# Changing a minibinder against a MarR family regulator

The target is a MarR family winged helix-turn-helix transcriptional regulator from Brachybacterium.

Target sequence: MPPDEPAAPRVPRMDPVHARAWRALVTVGQQLPARLDAQLTDDAGIINIEYAILGALAAAPDSTLRMGALAEGSLSSTPRTSKAVTRLQKRGLVERTSCAGDGRAINVHLTREGLRTYLRATPPHIELARDTILGDLSDEELTTLAGLLERVTDRLDDH

Starting binder sequence: MDEDLKELAKDVAKVIKLFFPDDDLFKKFKEAINSGDIEELIAIAREFYKKFEKVDGSTGTATSRIVKKLLELLLEELEEEEEEEE

Modelled complex:
Amino acid sequence: MPPDEPAAPRVPRMDPVHARAWRALVTVGQQLPARLDAQLTDDAGIINIEYAILGALAAAPDSTLRMGALAEGSLSSTPRTSKAVTRLQKRGLVERTSCAGDGRAINVHLTREGLRTYLRATPPHIELARDTILGDLSDEELTTLAGLLERVTDRLDDH
Amino acid sequence: MDEDLKELAKDVAKVIKLFFPDDDLFKKFKEAINSGDIEELIAIAREFYKKFEKVDGSTGTATSRIVKKLLELLLEELEEEEEEEE
């Protein structure tokens, strides 16, 4: 095939402004989870989805959520969430229980060791976010960034 | 005082500071951690728990629930350590 572009197909293009913004968004979406996993593994032996699950449970009344609510709170699919819950359960950080009066519903409960693990992970996790990832941005830049990203996520949520 | 318990207290203090960054109790809390003064740590942790009850009010905010659970964990561990020293 010649390197001289043959007659262009009907393929959409992005102008340079949109292409730059798109590449930035995709790059953060790929690099941020990897960086968070590395920190959480080093500091607490867990990965980001596990941290999100422990945090959702820690915030919940009685430290308990149904599996479906947990998947929503962790921004993950139910299969991924269930697999992560199984890993956490094997380590004694959460427990599965059946709901009273409904044998098909599964509750997930945060154990004492799960809360300690979440506590151990959280101070260095906050330091990473505050001091390294966001550390060079002013309050005005952070406010603008948050507003822009919220608009993007609103469009992802079936808009 | 157990080194693991000291680290737990330090980590709890970092989380609580987000809500009460200028409270004089943090100086006392840090001094009590360094000295291993379990009775003083228990007293200060109970004072922070009361402060979070006032902030929480009736809404049950997620952040307030997490902090209260952390304080309960710290208090339980400190009280167990105090009993073992007898």

Every structure and binding outcome described here was predicted by computer rather than measured.

## Trial 1: L8F and E80V

Together, L8F and E80V were predicted to diminish binding relative to the starting design, which remained the template, the best design so far. In the binder's helix 1, L8 had only grazed target R116 and L119, whereas the larger F8 rested against L119. In helix 4, V80 gave up the glutamate's faint contact with target R112. Either the added bulk or the lost negative charge could have been responsible.

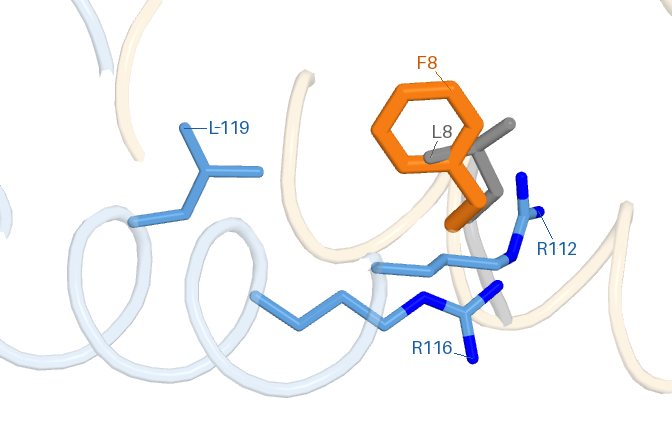
L8F near target R112, R116 and L119, with the old binder laid onto the new pose, the old side chain gray, the new one orange and target residues blue. The close-ups each come from a single predicted structure, whose polar contacts are dashed; the text goes by what most predictions agree on, which may be fewer bonds.

## Trial 2: K14E and E80K

The charge reversals K14E and E80K diminished predicted binding. Binder K14, in helix 1, had lain against target P123, but the shorter glutamate hardly reached it, and K80 found no lasting partner. Binder R65 and K69 also lost their hydrogen bonds to target A59 and S63, respectively, so the disturbance extended beyond the changed residues.

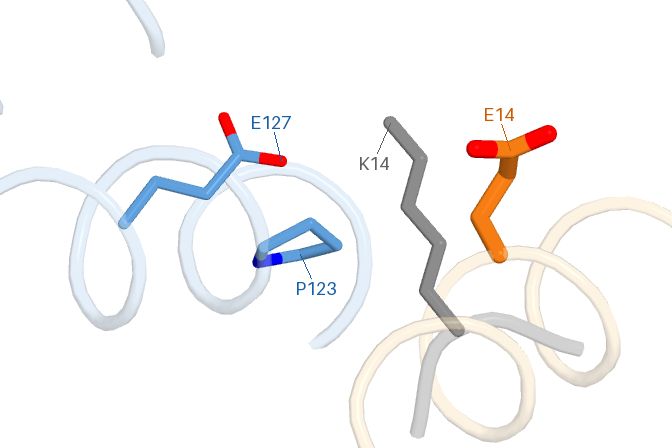
K14E beside target P123 and E127.

## Trial 3: K14I

On its own, K14I was predicted to diminish binding sharply. The template's lysine had leaned on target P123, but the variant could not be placed reliably on the target. A long, flexible lysine may suit this spot better than a branched isoleucine because it can lay its carbon chain against proline while keeping its charge in water.

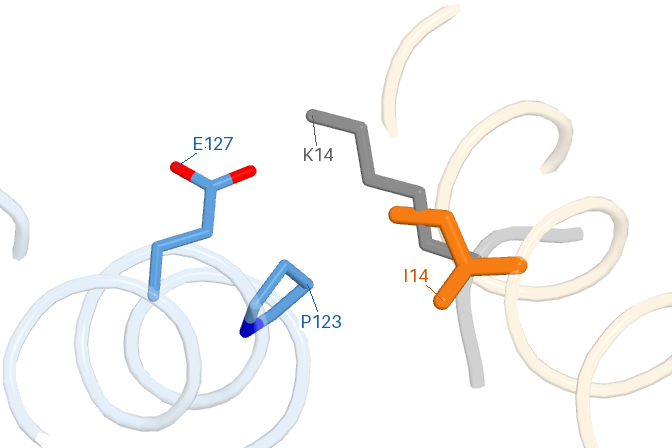
K14I near target P123 and E127, with the variant laid onto the earlier design's pose.

## Trial 4: D11Y

Predicted binding was greatly diminished by D11Y. The small aspartate in helix 1 had sat against target L119, and with tyrosine no dependable arrangement of the complex emerged. Perhaps the rigid aromatic ring was too bulky for the space, even beside a hydrophobic target residue.

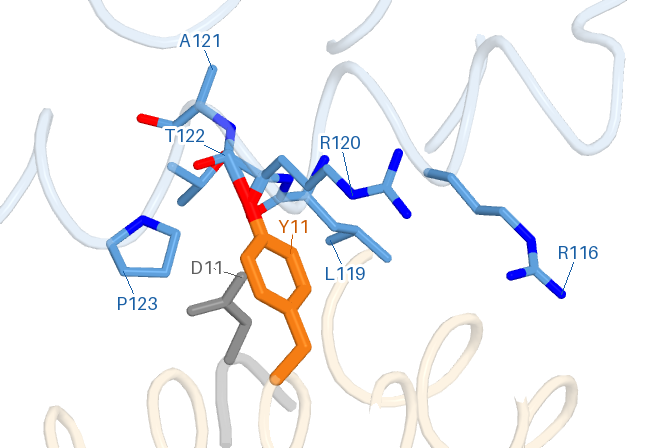
D11Y among target R116, L119, R120, A121, T122 and P123.

## Trial 5: R65S and E80D

Shortening two helix 4 side chains, through R65S and E80D, was predicted to diminish binding. Binder R65 had donated a hydrogen bond to the backbone of target A59 and lain against P61. Neither S65 nor D80 held a stable contact, and the bond from binder K69 to target S63 disappeared. Serine probably lacked the necessary reach, although E80D may have contributed.

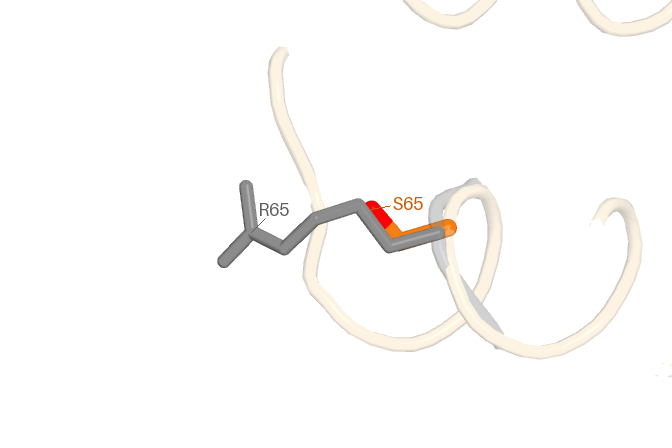
R65S, with the old binder laid onto the new pose and no target residue near enough to draw.

## Trial 6: K69A and E76K

K69A with E76K diminished modelled binding. From helix 4, K69 had formed hydrogen bonds with target S63 and the backbone of A58 and A60. Alanine's side chain cannot make such bonds and simply rested on target A59. Meanwhile, E76K removed a salt bridge to target R112, and binder K14, I66 and L73 each lost some packing. Both changes removed polar interactions, so neither could be singled out.

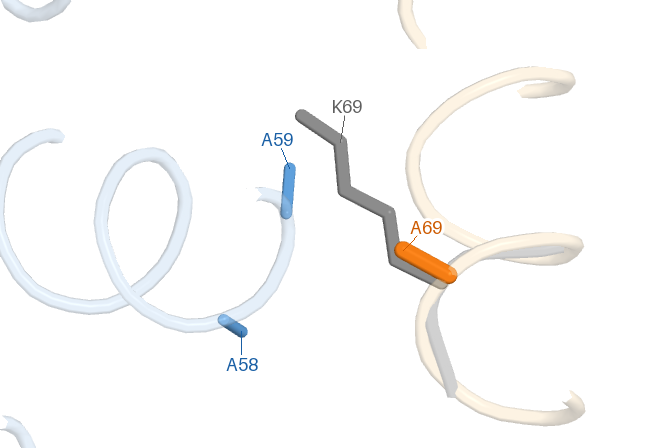
K69A beside target A58 and A59, with the old binder laid onto the new pose.

## Trial 7: V15T

V15T was predicted to boost binding, and the variant became the template. Valine in helix 1 had pressed against target P123, while the similarly sized but more polar threonine only brushed L119, T122 and P123. Nearby, binder F19 gained contact with target I126. The helix may have settled more favorably, but the contacts did not clearly explain the gain.

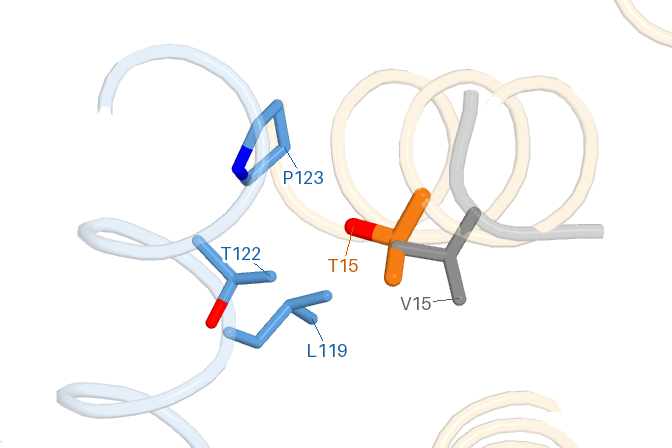
V15T near target L119, T122 and P123.

## Trial 8: A62D and L70F

Adding A62D and L70F boosted predicted binding, and both helix 4 changes joined V15T in the template. D62 sat against target A59, which alanine had scarcely reached. F70 kept leucine's contacts with target L115 and L119 and added Y118, plausibly filling this hydrophobic patch more completely.

Binder K69 and L73 also gained packing against target L115 and R116, respectively, while binder F19 left target I126 and binder E77 lost its salt bridge to target R116. The benefit could not be assigned to either change alone.

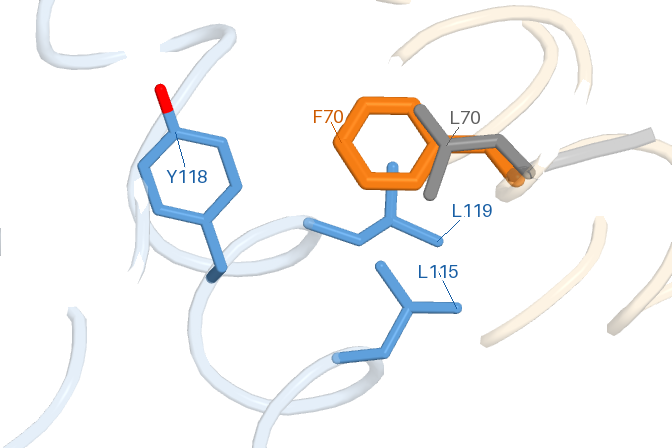
L70F against target L115, Y118 and L119.

## Trial 9: I66L and F70M

The pair I66L and F70M was predicted to diminish binding severely. In helix 4, I66 had nestled against target A58, A59 and Y118, but L66 met L119 and T122 as the binder shifted position. M70 retained only target L119, and binder D62 lost target A59. Both replacements were hydrophobic, suggesting that this surface was sensitive to side-chain shape as well as greasiness.

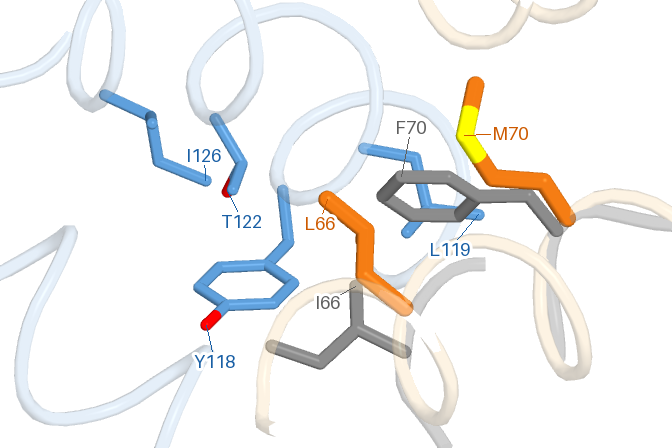
I66L and F70M near target Y118, L119, T122 and I126, with the old binder laid onto the new pose.

## Trial 10: F70W

F70W left predicted binding essentially unchanged, so the template kept phenylalanine. Tryptophan covered the same target residues, L115, Y118 and L119, reached T122 and formed a hydrogen bond to the backbone of L115. Binder F19 and K69 gained contacts too, although V12 parted from target L119. The patch apparently had room for a larger ring, but the additional contacts brought no net advantage.

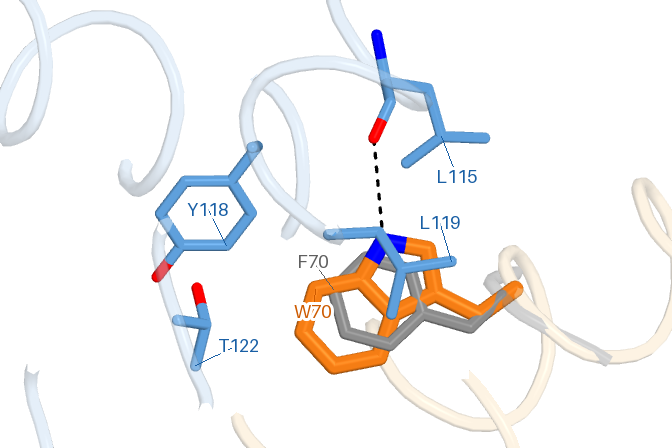
F70W against target L115, Y118, L119 and T122.

## Trial 11: E7D and L73E

Combining E7D with L73E greatly diminished predicted binding. In helix 4, L73 had lain against target R112, L115 and R116, and glutamate traded that packing for a salt bridge to R112. In helix 1, D7 lost only a glancing contact with target R116. The loss of leucine therefore seemed the likelier cause, though it was not isolated. Arginines have long carbon stems, and a hydrophobic neighbor can suit them as well as an opposite charge can.

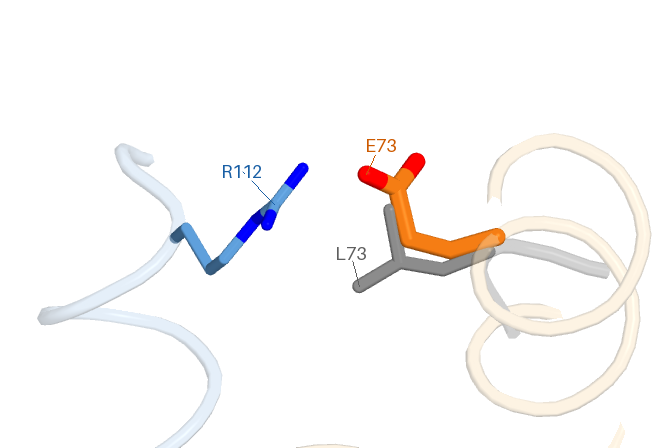
L73E beside target R112, with the old binder laid onto the new pose.

## Trial 12: F70N and E77D

With F70N and E77D, binding was predicted to diminish steeply. N70 kept contact with target L119 but lost L115 and Y118. Farther along helix 4, D77 preserved the salt bridge to target R112 without the glutamate's packing. A new salt bridge from binder D11 to target R120 did not compensate. Placing a small polar residue on the hydrophobic patch was probably the larger cost.

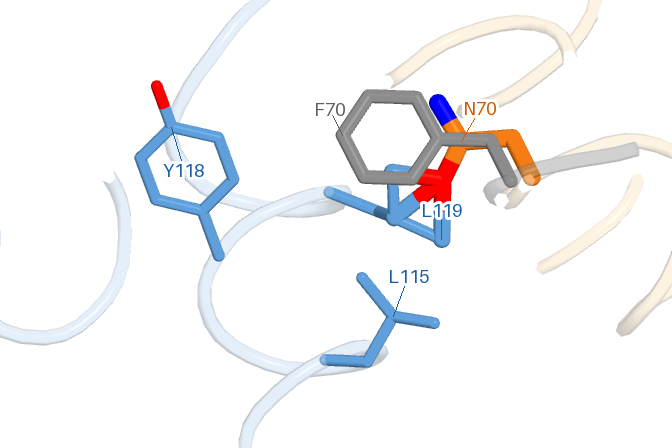
F70N near target L115, Y118 and L119.

## Trial 13: F70R and L73A

F70R and L73A together drastically diminished computed binding. The original binder residues had covered target R112, L115, R116, Y118 and L119 between them, and the variant had no trustworthy placement. Introducing a charge while trimming the neighboring leucine may have dismantled the hydrophobic center of the interface.

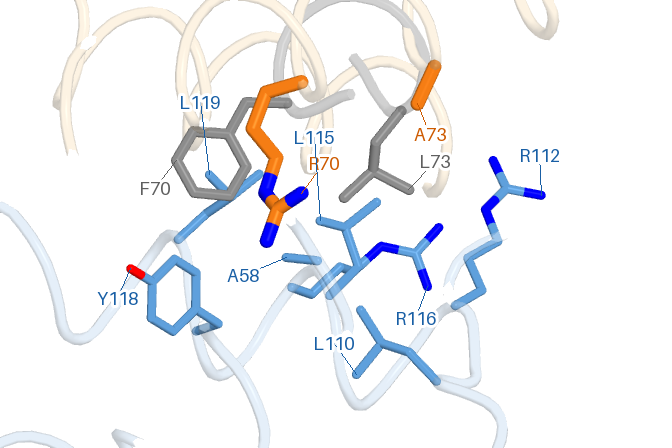
F70R and L73A among target A58, L110, R112, L115, R116, Y118 and L119.

## Trial 14: D4A and D11K

Predicted binding held about level with D4A and D11K, and neither was kept. In helix 1, A4 lost the aspartate's salt bridge and backbone hydrogen bond to target R116. K11 extended the contact with target L119 to R120 and P123, and binder K14 gained a salt bridge to target E127. Gains and losses may have cancelled, with the flexible lysine fitting where tyrosine apparently had not.

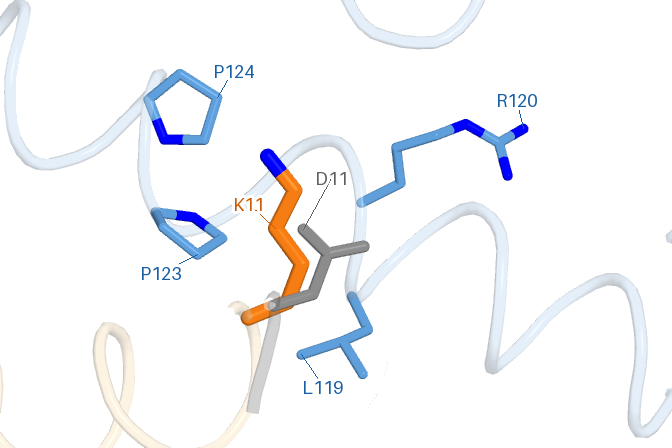
D11K beside target L119, R120, P123 and P124.

## Trial 15: V12I and E77Q

V12I plus E77Q was predicted to diminish binding. I12, in helix 1, touched target L119 just as valine had. Q77 lost the salt bridge and packing with target R112 and merely skimmed R112 and R116. The missing salt bridge was the visible difference, but a cost from the extra bulk at binder position 12 could not be excluded.

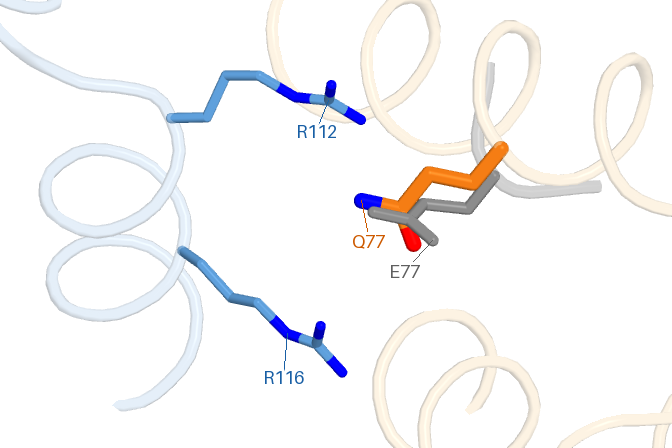
E77Q near target R112 and R116.

## Trial 16: L73F and E77L

L73F and E77L made little difference to predicted binding, and the template stood. F73 preserved leucine's contacts with target R112, L115 and R116, while L77 gave up the salt bridge and only brushed the arginines. Binder L8, F19 and F70 gained packing against target L119, I126 and T122, respectively, which may have offset that loss.

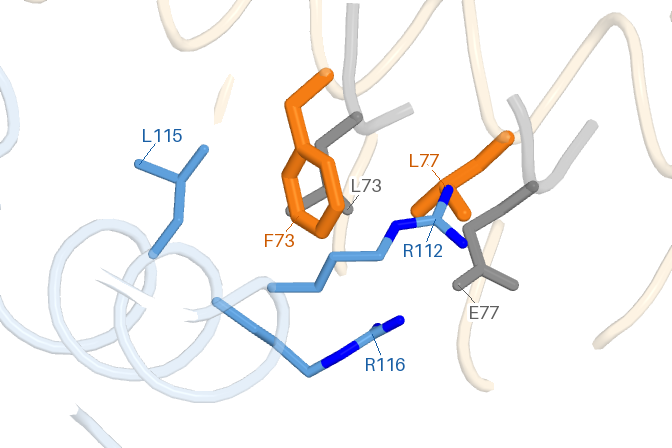
L73F and E77L beside target R112, L115 and R116.

## Trial 17: D4K and E77R

After the charge reversals D4K and E77R, modelled binding stayed roughly the same, and neither was carried forward. K4 lost the aspartate's bonds to target R116, and R77 put a positive charge near target R112 in place of a salt bridge. The contacts did not account for this tolerance. It suggested that these salt bridges were dispensable, and cautioned against blaming trial 15 on E77Q alone.

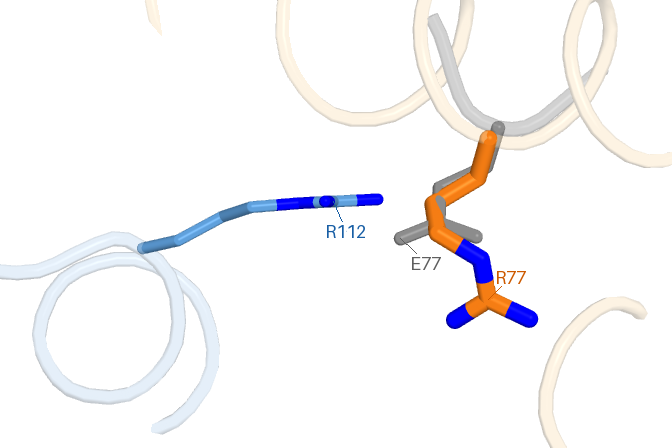
E77R beside target R112.

## Trial 18: D11N and V67I

D11N and V67I were predicted to boost binding, and both entered the template. N11 lay against target L119 as aspartate had, and position 67 in helix 4 had no persistent target contact before or after. Elsewhere, binder L8 moved from target R116 to L119, binder F19 regained target I126, and binder K69 settled against target A58. An indirect adjustment of the helices was plausible, but either change could have caused it.

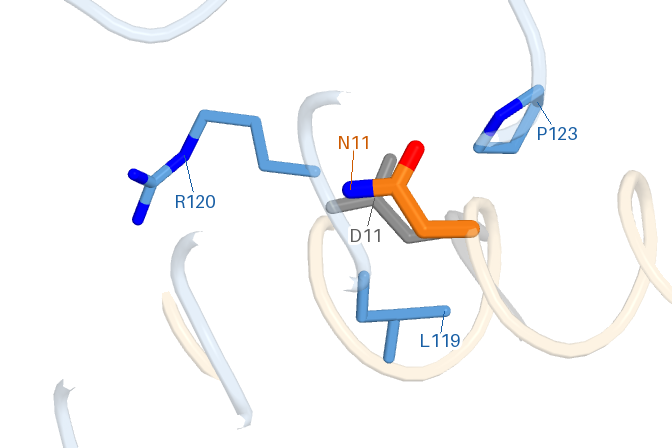
D11N near target L119, R120 and P123.

## The final design and what this target wants

The best design overall came from trial 18 and carried D11N, V15T, A62D, V67I and L70F. Together, these changes were predicted to boost binding greatly over the starting design, and the interface was modelled with confidence.

Final binder sequence: MDEDLKELAKNVAKTIKLFFPDDDLFKKFKEAINSGDIEELIAIAREFYKKFEKVDGSTGTDTSRIIKKFLELLLEELEEEEEEEE

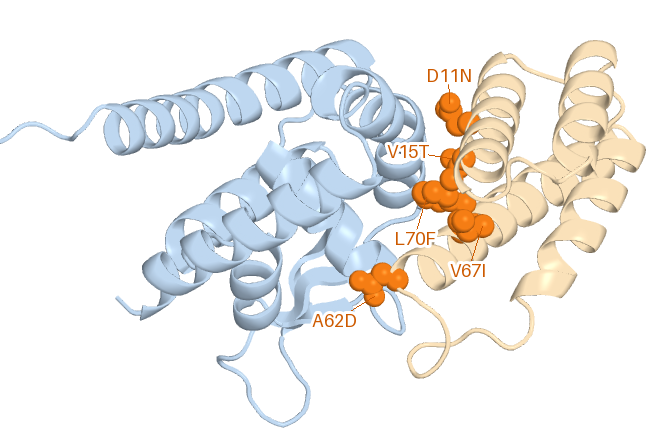
The whole final complex, with the target pale blue, the binder pale orange and side chains that differ from the start as orange spheres.

The predictions favored a well-fitted hydrophobic center on binder helix 4: I66 against target A58, A59 and Y118, an aromatic residue at position 70 against target L115, Y118 and L119, and L73 against target R112, L115 and R116. Tryptophan served about as well as phenylalanine at 70, and phenylalanine was tolerated at 73 alongside E77L. Beside this center, the favored designs kept the long hydrogen-bond donors R65 and K69, which reached the target backbone from A58 to A60, and had D62 against target A59.

On binder helix 1, the predictions favored L8, N11 and V12 around target L119, K14 against target P123, and threonine at 15, the only change that helped in isolation. Binder L18 and F19 covered target I126. Acidic binder residues at 7, 77 and 80 paired with target arginines in the final model, although the charge at 77 appeared negotiable.

The predictions argued against tyrosine at binder position 11 and isoleucine at 14. With less certainty, because the changes came in pairs, they also disfavored shortening 65 or 69, reshaping 66 and 70 together, and putting polar or charged side chains at 70 or 73.